The target is an SCP domain-containing protein from Amniota, and the sequence used here may be one domain of it: MRTLASSPLQKSANRTARTPEAGKARLTEPLRVCGSERFLRPTMILRKKLSYLWTLGLCLVASKSPPKVPSIKDDTFIEECLRFHNEARSNVSPPAADMKYMSWDEALAKTAEAWAKKCKFSHNSCSSKLYECHPTFQYAGENLWLGPLTISAAKFAIDMWYDERKFYDFNTKSCSKICGHYTQVAWADSYKVGCAVAICPNFGSPDSALFVCNYAPA

The binder is a 66-residue minibinder that starts as: MKFSEFDLQEGETFQREEDNFDVAVTKYDGKINLHSNGETYDMTDYTAEEIDEKFEELYEEWKKEQ

Modelled complex:
């Protein structure tokens, strides 16, 4: 795939964003933090019950820690965003002979962060204005994802965008359904990406998050 | 695609975009909210078809402002 996106403005419609299954992460934290595996011996039933109640109270407090928003400077977050994008780009059909490897761009990430913090579900108007999303790229592409904040928000967002590939027809360069997120992820000429996450309770849940990625060239 | 063509589950988000006009529909704790351009509409007591009609209404208003 040599070129996929047709304009600097990304059109993306009618895509269901699934809420990641947050319950799985909660199972491991309380049990590991509290060392609840230590309650196995019957010979200490009474002391274990008293310690058990006190320990359970502490575990419940620890398990209620709010989810943390990753920083755009967090090496793990950056690595995940890059890895999942480049994995998707290496797995396109037909295989691309000229797919560029995406690397991180701090200006795109700052643009994404500022936009995510607005907590507005809409494309950033900078994407259609010369040099407003980035000081040296004329235009930028943009993908949005709304869902609950998880440790793997980048993975869920990028996988959902990539799954739109099933609606893309390479021979006609057209989509049978909305696939603009995929065409941006798979755009061979885009070699810079920057992403950010913000918690946005206005979307209905205390852990609702807006995940934004900006791309250049668009 | 229309919201009425999807079976939105608890904790899921439906996204729809036309001509850079964006909408997300969320379902959390039994509440259905439609989000557009920084505004939120409580759609909990609306049918899926009425939610599609709300999208079209907001889209037509947005087009007039362009």
């Amino acid at each position: 795939m040599r070129t996929l996106a047709s304009s600097p403005l990304q059109k993306s419609a009618n895509r269901t964003a699934r809420t990641p299954e947050a319950g799985k992460a909660r199972l491991t934290e309380p049990l590991r933090v509290c060392g609840s595996e230590r309650f196995l011996r019957p010979t200490m039933i009474l002391r274990k019950k008293l310690s058990y109640l006190w320990t359970l109270g502490l575990c419940l407090v620890a398990s209620k820690s709010p989810p943390k928003v990753p920083s755009i400077k967090d090496d793990t977050f950056i690595e995940e965003c890059l890895r999942f994008h480049n994995e998707a780009r290496s797995n396109v059909s037909p295989p691309a002979a000229d797919m560029k490897y995406m690397s991180w761009d701090e200006a795109l990430a700052k643009t994404a962060e500022a936009w995510a913090k607005k907590c507005k579900f809409s494309h950033n108007s900078c994407s259609s204005k010369l040099y407003e999303c980035h000081p040296t790229f004329q235009y930028a592409g943009e993908n949005l994802w709304l869902g609950p904040l998880t440790i793997s928000a980048a993975k869920f967002a990028i996988d959902m965008w990539y799954d739109e590939r099933k609606f893309y027809d390479f021979n006609t360069k057209s989509c049978s359904k909305i696939c603009g997120h995929y065409t941006q992820v798979a755009w061979a000429d885009s070699y810079k990406v920057g992403c950010a996450v913000a918690i946005c309770p206005n979307f209905g849940s205390p852990d609702s998050a807006l995940f934004v990625c900006n791309y250049a060239p668009a | 695609m229309k919201f009425s063509e999807f079976d939105l589950q608890e904790g899921e988000t439906f996204q729809r975009e036309e001509d850079n006009f964006d909408v997300a529909v969320t379902k959390y704790d039994g509440k259905i909210n439609l989000h557009s351009n920084g505004e939120t509409y409580d759609m909990t007591d609306y049918t899926a078809e009425e939610i599609d009609e709300k999208f079209e209404e907001l889209y037509e208003e947005w087009k007039k402002e362009q």

The site on the target includes a loop from Lys120 to His123, a strand from Leu144 to Gly147, and nearby helices and loops, mixing hydrophobic side chains with polar groups. All structures and binding effects described here are computed, and however reasonable they look, none has been measured.

Step 1 makes D22N in the binder's second strand and N37D in a loop. Neither old residue has assignable contacts, since the starting design cannot be placed reliably. The pair is predicted to boost binding and becomes the baseline. Asn22 rests on target Phe121, while Asp37 makes a backbone-to-backbone hydrogen bond with that residue and also bonds to target Ser122. Removing a charge beside the aromatic ring may help, though neither mutation is tested alone.

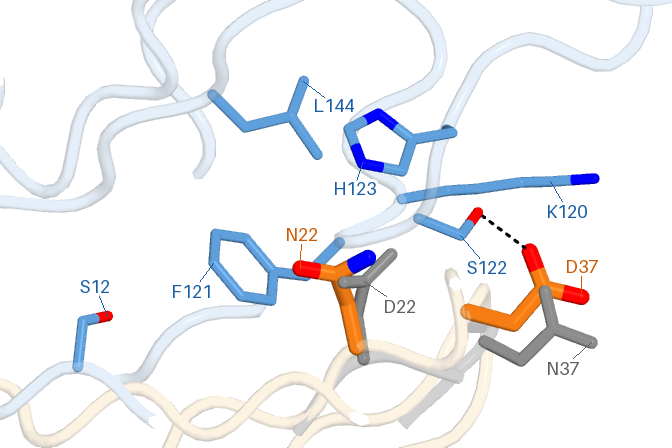
D22N and N37D near target Phe121, Ser122 and His123, with old side chains gray, new ones orange and target residues blue. Here and below, any dashes link polar atoms that lie close in one sampled model; some don't hold up in repeat predictions, and the text doesn't count them.

Step 2 combines E12W, N20T and D37A. Glu12, in the first strand, lies against target Arg15 and Arg18, loop residue Asn20 bonds to target Ser6 and touches His123, and Asp37 holds target Phe121 and Ser122. The variant is a far poorer predicted binder, with no dependable placement. Losing several polar contacts together is a plausible cause.

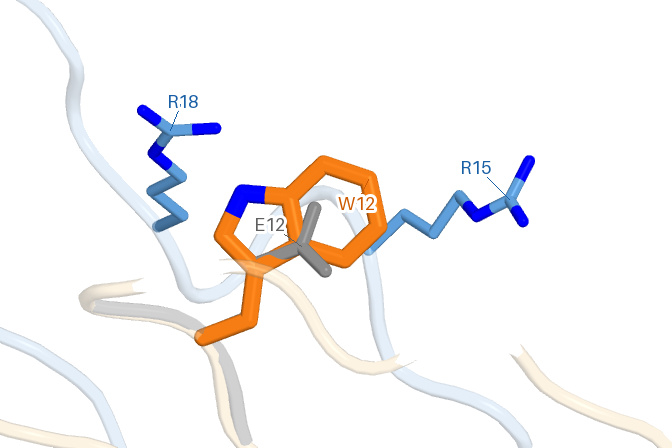
E12W laid onto the baseline pose, beside target Arg15 and Arg18.

Step 3, E10D, shortens a loop residue that has no lasting target contact. It is predicted to be neutral and is not kept. Asp10 only grazes target Lys24, so the same charge at the periphery probably changes little.

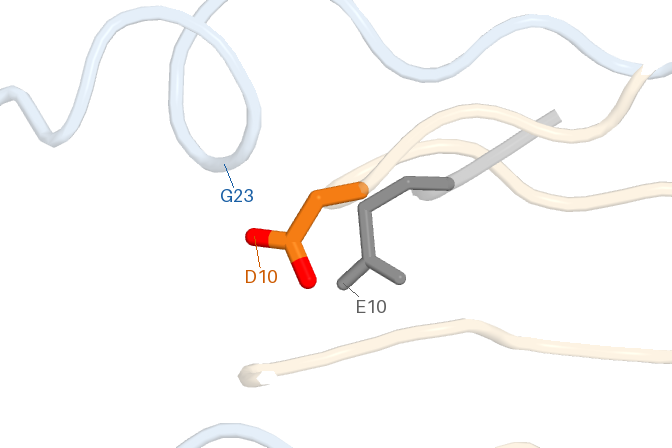
E10D with target Gly23.

Step 4 makes E12F alone, replacing the glutamate against target Arg15 and Arg18. This is predicted to diminish binding, and the binder's placement becomes uncertain. An acid probably suits these arginines better than an aromatic ring, which also fits the tryptophan variant.

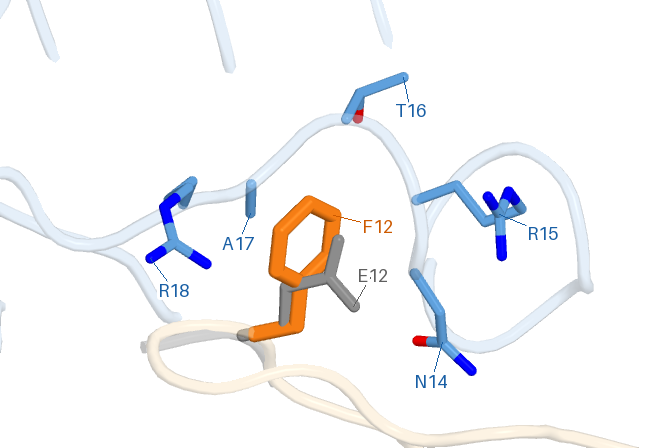
E12F beside the target stretch from Asn14 to Arg18.

Step 5 brings T13V and R16F to the first strand, where Thr13 sits on target Leu146 and Arg16 brushes target Ser12. The result is a far better predicted binder, and both mutations carry forward. The pose shifts: Val13 stays on target Leu146, Phe16 lightly meets target Ile178, and binder Gln15 gains a hydrogen bond to the Leu146 backbone. Nonpolar side chains likely suit these hydrophobic partners, but their separate contributions are unknown.

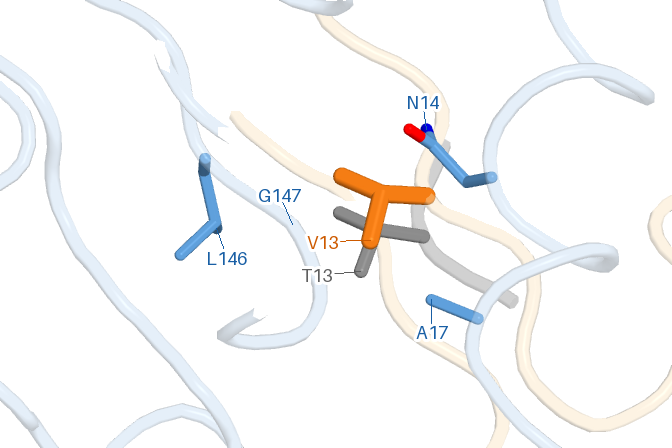
T13V with target Leu146 and Gly147.

Step 6 alters the same strand with E12Q, Q15L and E17H. Glu12 touches target Arg15, Gln15 contacts target Phe121 and the Leu146 backbone, and Glu17 hydrogen-bonds to target His123. The set is predicted to be strongly deleterious, leaving no trustworthy pose. Leucine cannot form side-chain hydrogen bonds and histidine may be a poor substitute for the acid, though any of the three could be responsible.

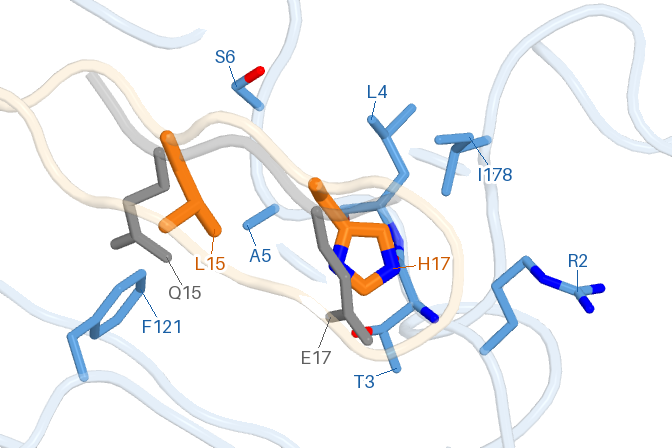
Q15L and E17H laid onto the baseline pose, near target Phe121 and Ile178.

Step 7 pairs E10D, at the contact-free loop position, with E17L, which replaces the hydrogen-bond partner of target His123. Predicted binding diminishes sharply, and no clear pose emerges. Since E10D was neutral earlier, the loss of Glu17's polar contact is the likelier cause.

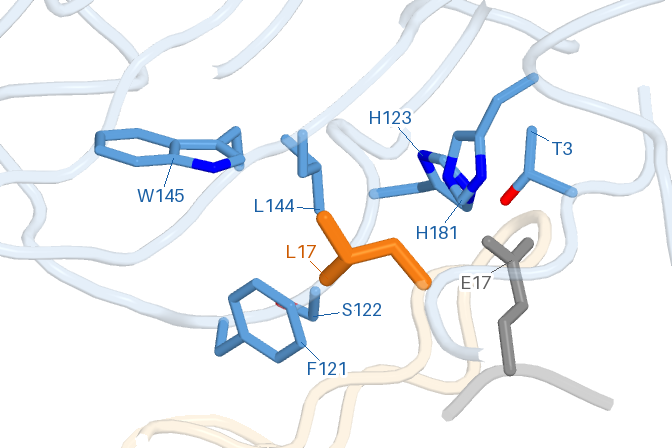
E17L laid onto the baseline pose, near target His123 and His181.

Step 8 makes K54M in the binder's helix, where Lys54 has no regular target contact. It is predicted to diminish binding greatly. The binder takes a different pose, with Met54 also making no stable contact, so local contacts do not explain the loss.

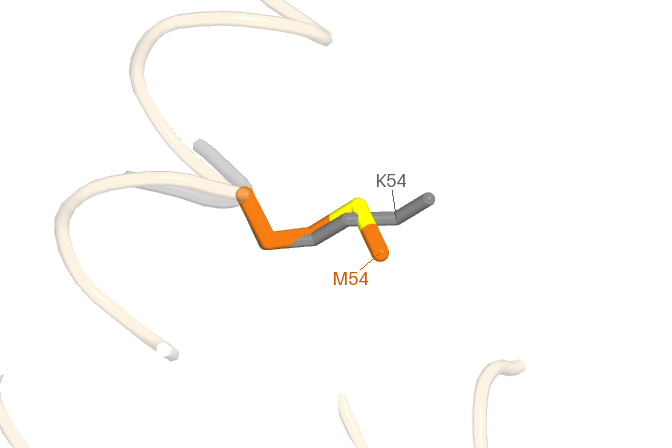
K54M with the old binder laid onto the new pose and no target residue close enough to draw.

Step 9 joins K54M to its helix neighbor F55I and to S36A in the third strand. None of the old residues consistently touches the target. The trio is predicted to be beneficial and enters the baseline. The pose differs, yet the new residues also lack persistent contacts, suggesting an indirect effect through the binder's own packing. Methionine at 54 thus fares differently depending on its companions.

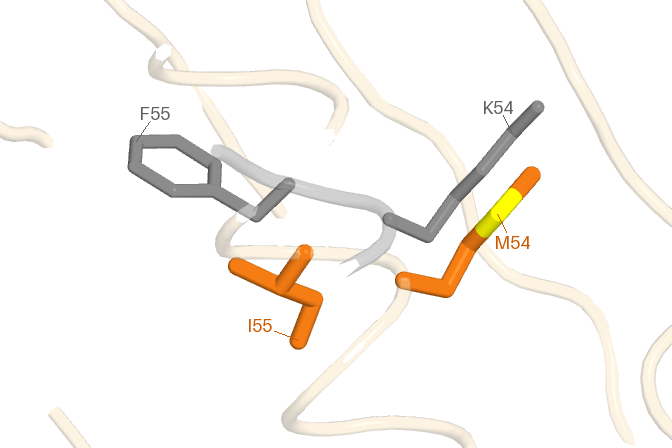
K54M and F55I, with no target residue within drawing range.

Step 10 makes E18Q and A24Y in the first and second strands, where Glu18 lies on target Ile178 and Ala24 on target Phe121. This is a much poorer predicted binder and cannot be positioned with confidence. Tyrosine may be too bulky for the space alanine fills, although its effect is not isolated.

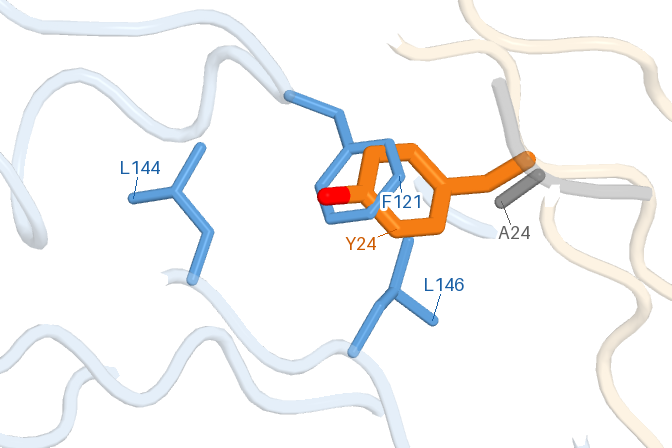
A24Y laid onto the baseline pose, by target Phe121, Leu144 and Leu146.

Step 11, E18R, reverses the charge of the residue on target Ile178. It is predicted to boost binding and is kept. Arg18 only skims Ile178, but the pose shifts and binder His35 gains packing against target Leu146. The benefit may come from this repositioning more than from arginine's own contact.

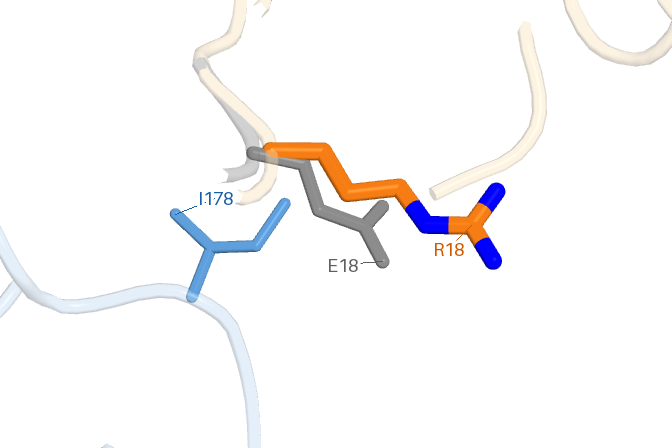
E18R near target Ile178, with the old binder laid onto the new pose.

Step 12 combines D37K, G38Y and I55P. Asp37 now just brushes target Phe121 and Ser122, its loop neighbor Gly38 makes the backbone hydrogen bond to Phe121, and Ile55 has no sustained contact. The combination is predicted to be highly deleterious, and a reliable pose is lost. Replacing glycine may distort the loop, and proline may break the helix.

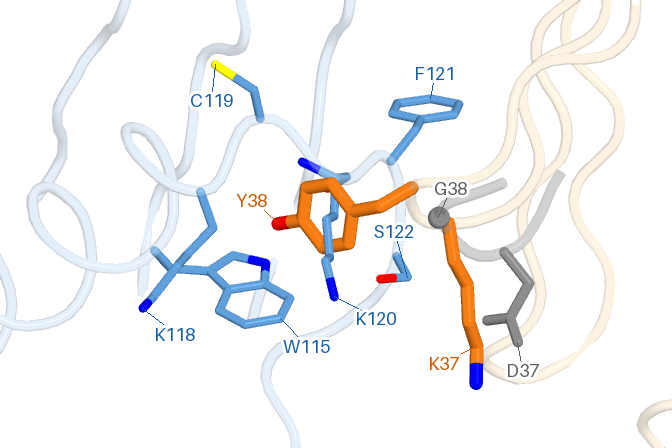
G38Y and D37K laid onto the baseline pose, near target Lys120, Phe121 and Ser122.

Step 13 makes Q15F, G38L and M54F. Gln15 lies against target Phe121, Leu146 and Met160 and bonds to the Leu146 backbone, Gly38 bonds to target Phe121, and Met54 now reaches target Leu9. A far poorer predicted binder results, with no settled placement. The larger side chains may crowd the interface and cost hydrogen bonds.

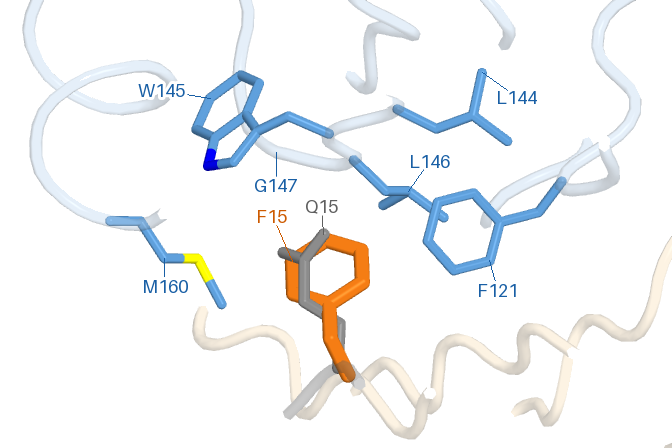
Q15F laid onto the baseline pose, among target Phe121, Leu146 and Met160.

Step 14 pairs N20M, in the loop against target His123, with I55V, at a helix position lacking regular contact. The pair is predicted to be neutral, so the baseline stands. The pose shifts but Met20 still rests on target His123, suggesting that this contact does not need an amide.

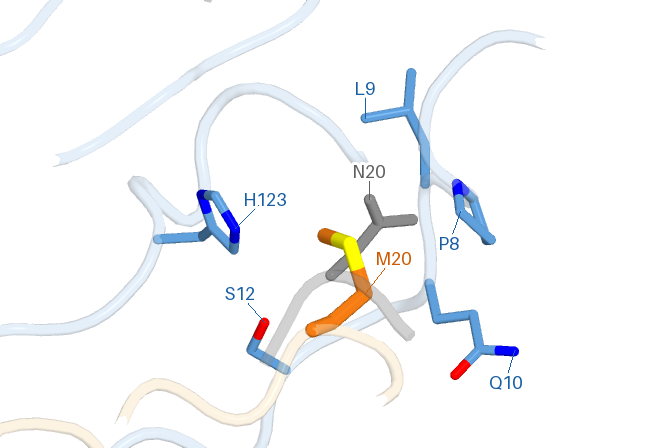
N20M with target Leu9, Ser12 and His123.

Step 15 makes V23R in the second strand and D45L in a loop. Val23 grazes target Phe121, and Asp45 has no consistent partner on the target. Together they are predicted to diminish binding substantially. The pose shifts, though Arg23 still grazes Phe121 and Leu45 gains no contact, which leaves the loss unexplained.

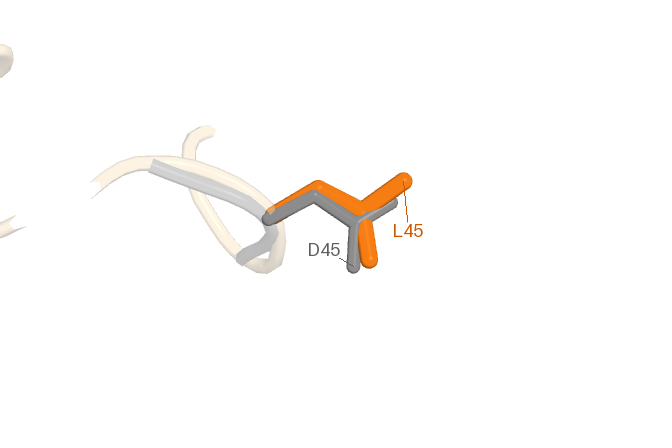
D45L with the old binder laid onto the new pose and no target residue near enough to show.

The best design is the one from step 11, a far better predicted binder than the start. It carries T13V, R16F, E18R, D22N, S36A, N37D, K54M and F55I: MKFSEFDLQEGEVFQFERDNFNVAVTKYDGKINLHADGETYDMTDYTAEEIDEMIEELYEEWKKEQ

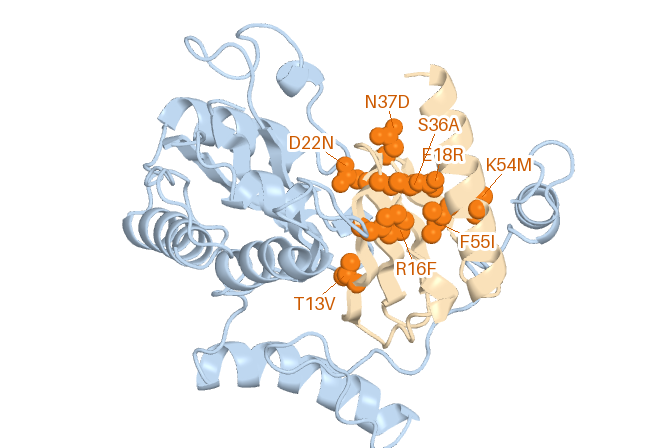
The final complex, with the target pale blue, the binder pale orange and side chains that differ from the start as orange spheres.

The predictions favor a binder that covers target Phe121 and Leu146 while supplying hydrogen bonds around them. In the confidently modelled final interface, the first strand places nonpolar Val13 and Phe16 on target Leu146 and Ile178, the amide of Gln15 by the Leu146 backbone, and acidic Glu17 against target His123 and His181. Arginine is preferred to glutamate at binder position 18. Neutral Asn22, small Ala24 and the backbone of Gly38 meet target Phe121, while position 20 appears to accept asparagine or methionine against target His123.

Other modelled contacts extend the interface. Binder Thr26 and His35 bond to the backbone of target Phe203, and aromatic Tyr28 covers target Gly204 to Pro206. Binder Tyr46 and Met54 give target Leu9 a hydrophobic surface, and Glu57 bonds to target Ser7. Of these, only position 54 is varied here.

The predictions disfavor aromatic residues at binder position 12, hydrophobic replacements at 15 and 17, bulk at 24 and 38, and proline in the helix, though most of these warnings rest on combined mutations. Positions with little target contact also call for care, since changing them can move the whole binder.